Scientist: The target is bacterial ribosome-binding factor A, which helps the small ribosomal subunit mature. What site does this 69-residue minibinder address?

Target: MKSFRAEKLKKMTKEELSIILREKIQDPRIREKYITITDVEFSNDLKQADVYVYVHNKEEKDAVFNGLKSATKFFQEEIGKKLKLRYTPILHFKEDKTLDKGMKVIEILNKIKDEKNN

Starting binder: SRFRKEVKEVKKLIKELIRKAREKGYDELEEAARDLQEAFERIARYEDESSFEFLQFLREMLEENLNKI

Predicted complex (target, then binder):
Amino acid sequence: MKSFRAEKLKKMTKEELSIILREKIQDPRIREKYITITDVEFSNDLKQADVYVYVHNKEEKDAVFNGLKSATKFFQEEIGKKLKLRYTPILHFKEDKTLDKGMKVIEILNKIKDEKNN
Amino acid sequence: SRFRKEVKEVKKLIKELIRKAREKGYDELEEAARDLQEAFERIARYEDESSFEFLQFLREMLEENLNKI
Repeated sequence: MKSFRAEKLKKMTKEELSIILREKIQDPRIREKYITITDVEFSNDLKQADVYVYVHNKEEKDAVFNGLKSATKFFQEEIGKKLKLRYTPILHFKEDKTLDKGMKVIEILNKIKDEKNN
Repeated sequence: SRFRKEVKEVKKLIKELIRKAREKGYDELEEAARDLQEAFERIARYEDESSFEFLQFLREMLEENLNKI
């Protein structure tokens, strides 16, 4: 029962952060950049949340994360209003490494194939 | 749904990769595949368009390369 409410909150928060990112952010380091929010993980007390972000253009990654840090309070205010949360969580933006992990698997598979051919 | 189909396919490919890596003693591959599995499972819980695009890309990468072992 509690886990279902937590999962709904994760989904709603991820969706709202994605909307804010696409439609409300003015910071040029973020605005119109190809950025995906992939996951949101709340602390047990729901007062903090890790927001996992993938920046598709790796050359823009540092600038995007600096922009996200500068805009953190804006994101917090917007989700607090939209979702009518009792506690607006403190957001921590973090790199999503999922595609990097996939590429590591491919790299190892290529090494194995090269060894077999030799 | 399209999303659930993608989740099923990616899950299947990662499980098969882990099984083969363990079977053949490729420890580095098994570790990397389990690391990927953990990250994939976080994303697979969502049913939205941004996650679907990520899962499609992941599936295609795995399918193109799984035959190397």

Colleague: It spans the target's helix around K14, strands carrying T38, D39 and Y54, and the stretch from D96 to I112. Every structure and effect on binding here is computed, not measured.

Scientist: What about binder substitutions K8R and E49L, where neither original residue has a steady target contact?

Colleague: The design is predicted to bind much better, and both carry forward. The pose shifts and L49 meets the target's R22, while R8 stays clear. Leucine may suit arginine's hydrocarbon stem, but neither substitution is isolated.

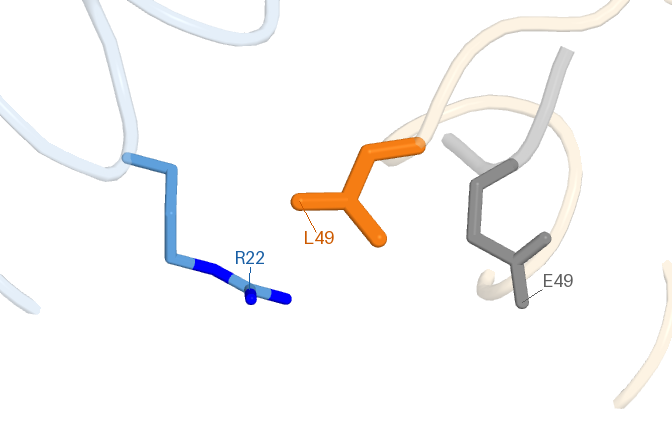
E49L beside the target's R22, with the old side chain gray, the new one orange and the target's residues blue. The close-ups each come from a single predicted structure, whose polar contacts are dashed; some don't hold up in repeat predictions, and the text doesn't count them.

Scientist: Building on that, R45Q and E47F? R45 lies near the target's like-charged K10, and E47 grazes its E15.

Colleague: This is a far poorer predicted binder. Q45 has no steady contact, F47 only brushes the target's K14, and the binder's Y46 loses contact with the target's E7 and K11. Disturbing Y46's neighbors may unsettle that loop.

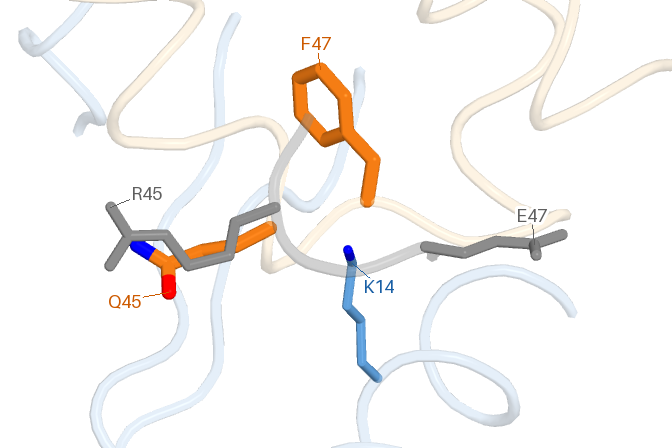
E47F and R45Q with the target's K14, the old binder overlaid on the new pose.

Scientist: And A32S with D35F? In helix 2, A32 touches the target's K104 and V105, and D35 its K101.

Colleague: The pair is expected to enhance affinity and joins the best design so far. S32 hydrogen-bonds to the target's backbone at K101, G102 and V105, while F35 rests against its T98 and K101. Either polar pairing or added nonpolar burial could help.

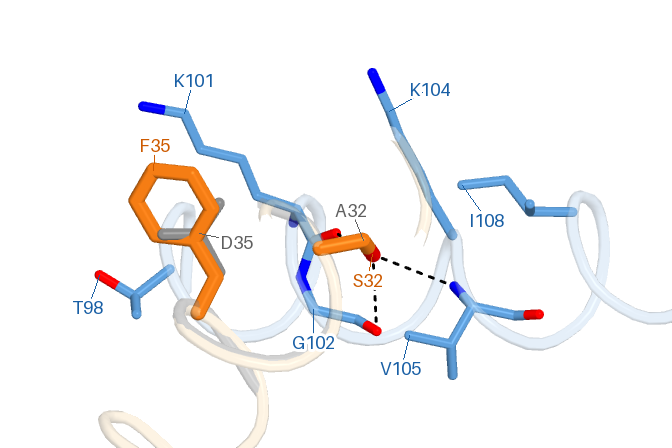
A32S and D35F among the target's T98, K101, G102, K104, V105 and I108.

Scientist: D48L and L58K? D48 forms a salt bridge with the target's K14 and a hydrogen bond with its S18; L58 touches its M103.

Colleague: The design is predicted to bind worse. L48 contacts the target's K11, K14 and E15, and K58 still reaches its M103. Leucine cannot replace aspartate's polar bonds, a plausible cost.

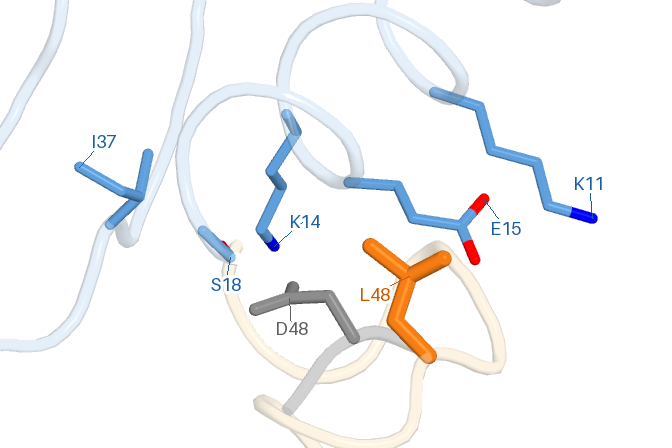
D48L with the target's K11, K14, E15, S18 and I37.

Scientist: How about L29P and N65T? L29 lies against the target's V105, I108 and L109; N65 touches its L109 and hydrogen-bonds to its K113.

Colleague: Predicted binding is about unchanged, and neither is kept. P29 retains the target's I108 and L109, and T65 its L109. New contacts elsewhere may offset the losses.

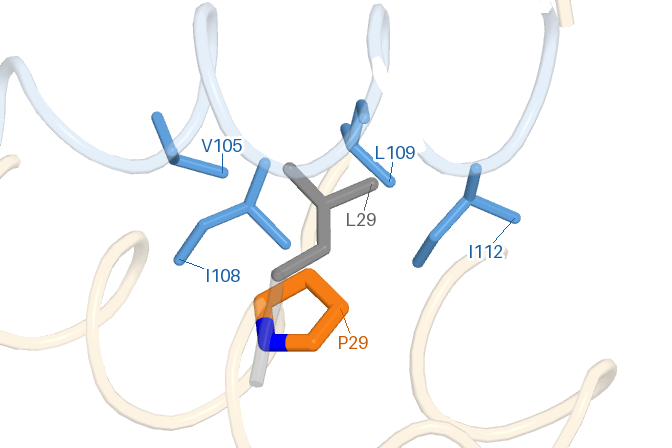
L29P beside the target's V105, I108, L109 and I112.

Scientist: Y26V and L36K? Y26 touches the target's I112, and L36 its G102.

Colleague: That makes a better predicted binder, now the best design so far. V26 keeps the same contact, and K36 meets the target's L99. The pose shifts, with the binder's R42 hydrogen-bonding to the target's T98 and the binder's R45 pairing with the target's D39. The benefit may come from this repositioning.

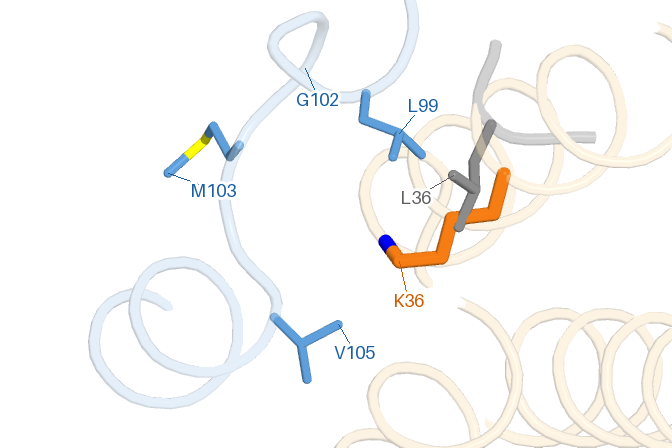
L36K with the target's L99, G102, M103 and V105.

Scientist: E53R with L58K? E53 has a salt bridge to the target's R22, and L58 now rests on its L99.

Colleague: By the model, this design is much less likely to bind. R53 only skims the target's Y34, and K58 its Y54. Losing both a charge pair and a nonpolar contact could explain it.

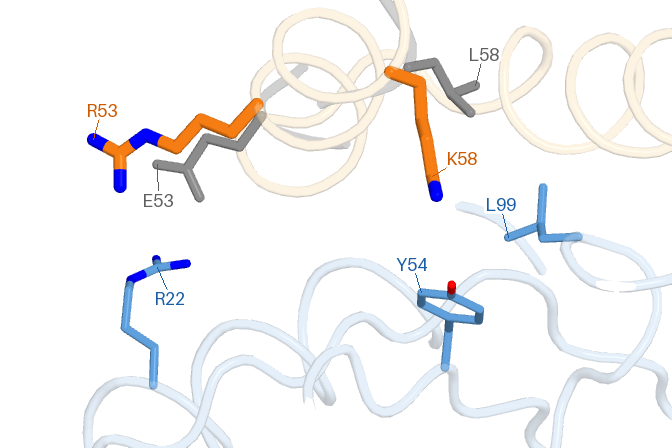
E53R and L58K with the target's R22, Y54 and L99.

Scientist: Suppose L58K comes with I43L, whose isoleucine touches the target's T38?

Colleague: Predicted binding is far worse. L43 keeps that contact, but K58 makes only glancing ones and the pose shifts. Lysine may suit the target's L99 poorly from this position, though it never appears alone.

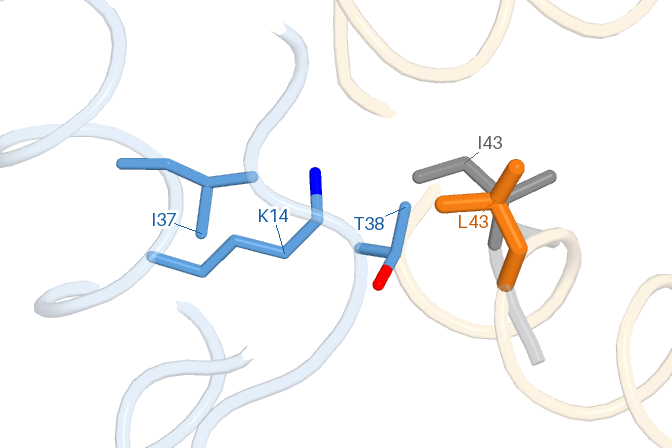
I43L near the target's K14, I37 and T38.

Scientist: R42E and M61K? R42 forms salt bridges with the target's D39 and D96 and hydrogen-bonds to its T98; M61 grazes its L99.

Colleague: They are expected to reduce affinity sharply. The model cannot place the binder reliably, so new contacts are unknown. Glutamate would face two aspartates, making repulsion a reasonable suspect.

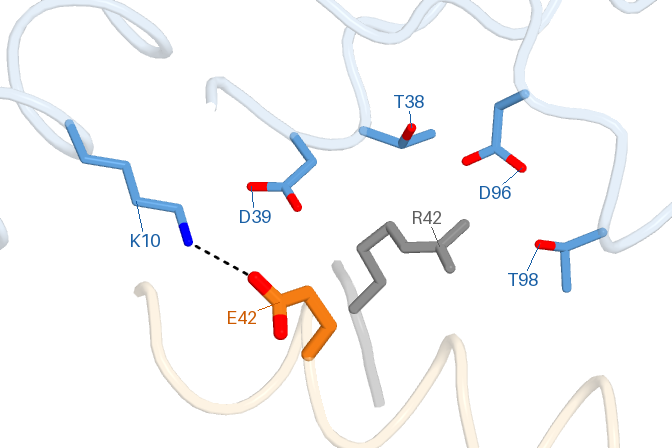
R42E with the target's K10, T38, D39, D96 and T98.

Scientist: What of F35E and S50Y? F35 covers the target's K101 and G102, while S50 hydrogen-bonds to its K14 and S18.

Colleague: The design is a much poorer predicted binder, with no dependable pose. Glutamate gives up the aromatic surface, and tyrosine may be too bulky for serine's place.

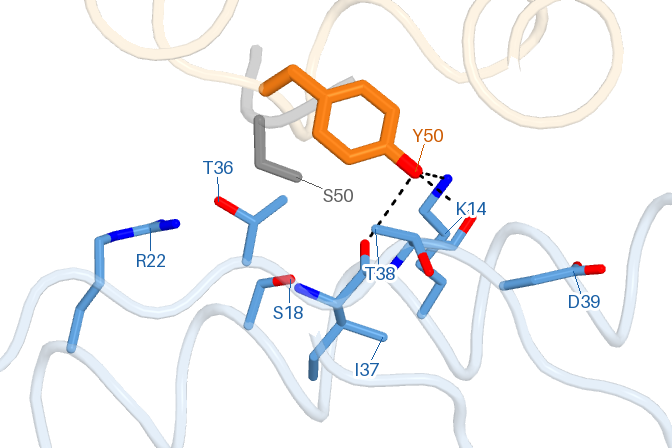
S50Y amid the target's K14, S18, R22 and T36 through D39.

Scientist: F54Y and L58N? F54 nestles against the target's T36, T38, Y54 and H56, and L58 against its L99.

Colleague: It is predicted to bind far worse. In a shifted pose, the new tyrosine meets the target's L99 instead, and N58 has no steady partner. Added polarity may disfavor both original seats.

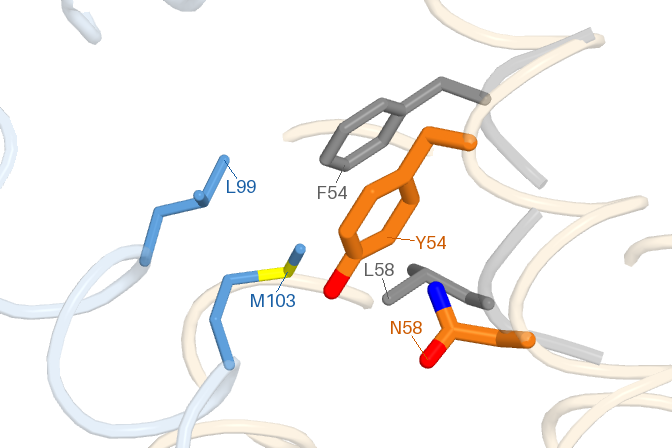
F54Y and L58N with the target's L99 and M103, the old binder overlaid on the new pose.

Scientist: E38I and K68P? E38 touches the target's T98, and K68 brushes its L109.

Colleague: The model finds binding much less likely and settles on no trustworthy arrangement. Those modest contacts hardly explain it, though proline could disrupt the end of helix 3.

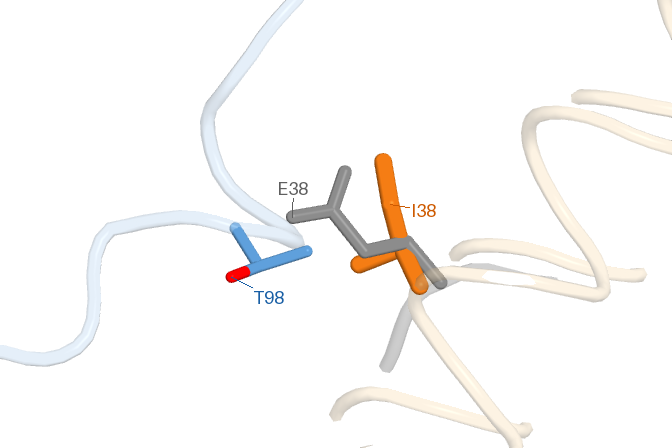
E38I by the target's T98, the variant overlaid on the earlier design's pose.

Scientist: Y46F with S50L? Y46 contacts the target's K10, K11 and K14 and hydrogen-bonds to its D39 and V40 backbone. S50 bonds to its K14 and S18.

Colleague: Expected affinity falls steeply, and the pose is uncertain. Both substitutions remove a hydroxyl, so lost hydrogen bonds are a likely cause, though their shares cannot be separated.

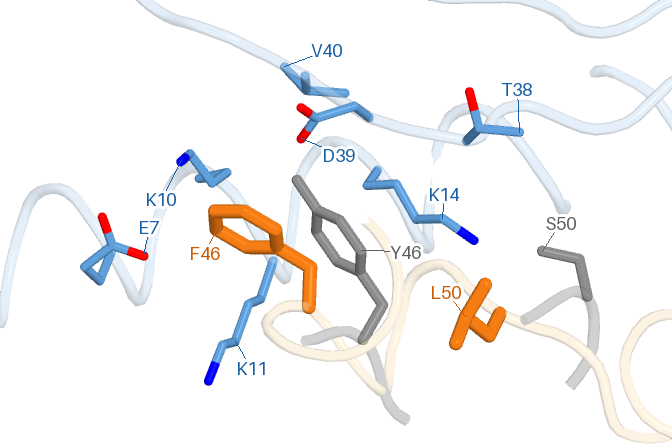
Y46F and S50L with the target's E7, K10, K11, K14 and T38 through V40, the variant overlaid on the earlier design's pose.

Scientist: E31D and R45Q? E31 skims the target's G102, and R45 now has salt bridges with its D39 and E41.

Colleague: This too is a far poorer predicted binder. The pose moves, and neither new residue holds a contact. The lost bridges may matter, but the earlier R45Q design also suffered without them to lose, so they may not be the whole explanation.

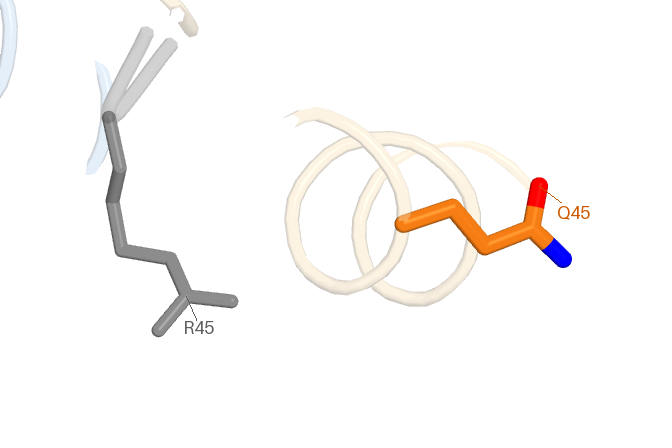
R45Q, with the old binder overlaid on the new pose and no target residue near enough to draw.

Scientist: S32V and K68M? S32 now only grazes the target's M103, V105 and I108, and K68 its L109.

Colleague: The design is predicted to bind much worse. V32 touches the target's V105, and M68's backbone hydrogen-bonds to its K113, but the pose shifts and other helix 2 contacts disappear. Branched valine may fit less easily than alanine or serine.

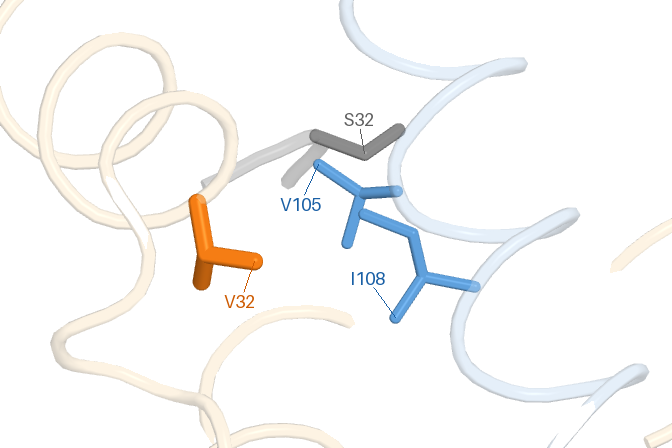
S32V with the target's V105 and I108, the old binder overlaid on the new pose.

Scientist: A39H and N65M? A39 sits against the target's T98 and L99, and N65 against its V105.

Colleague: They are expected to reduce affinity greatly. Yet both keep those contacts, and H39 adds a hydrogen bond to the target's D96. The contacts don't explain the result; histidine might be cramped.

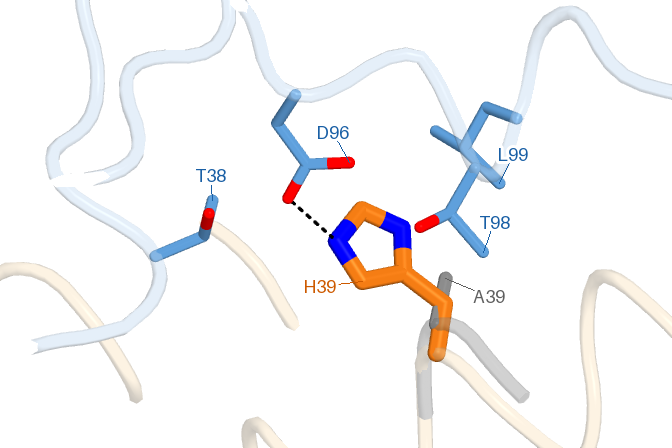
A39H with the target's T38, D96, T98 and L99.

Scientist: Which design is best overall?

Colleague: The one combining K8R, Y26V, A32S, D35F, L36K and E49L. It is predicted to bind far better than the start, with a confidently modelled interface.

Final binder: SRFRKEVREVKKLIKELIRKAREKGVDELEESARFKQEAFERIARYEDLSSFEFLQFLREMLEENLNKI

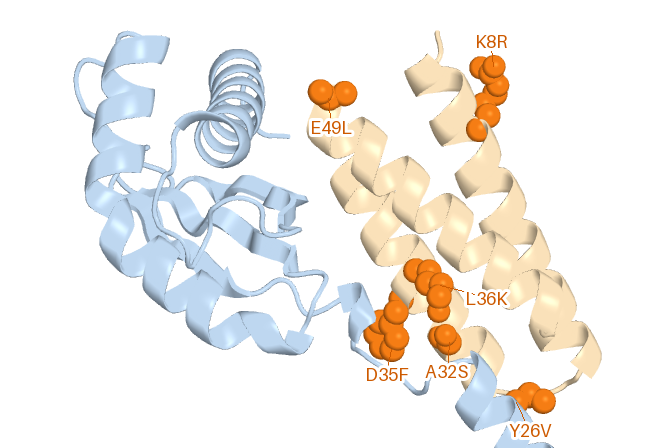
The final complex, with the target pale blue, the binder pale orange and side chains differing from the start as orange spheres.

Scientist: So what does this target want?

Colleague: With the caution that substitutions come in pairs, the predictions favor binder arginines at 42 and 45, facing the target's D39, D96 and E41. They favor tyrosine at binder position 46, aspartate at 48 and serine at 50 around the target's K14, and glutamate at 53 opposite its R22. Nonpolar contact comes from the binder's F35 by the target's K101, F54 on its strands and L58 on its L99. They favor keeping binder positions 32 and 39 small, and avoiding charge reversals at salt bridges, lost hydroxyls at 46 and 50, and polar replacements at 54 and 58.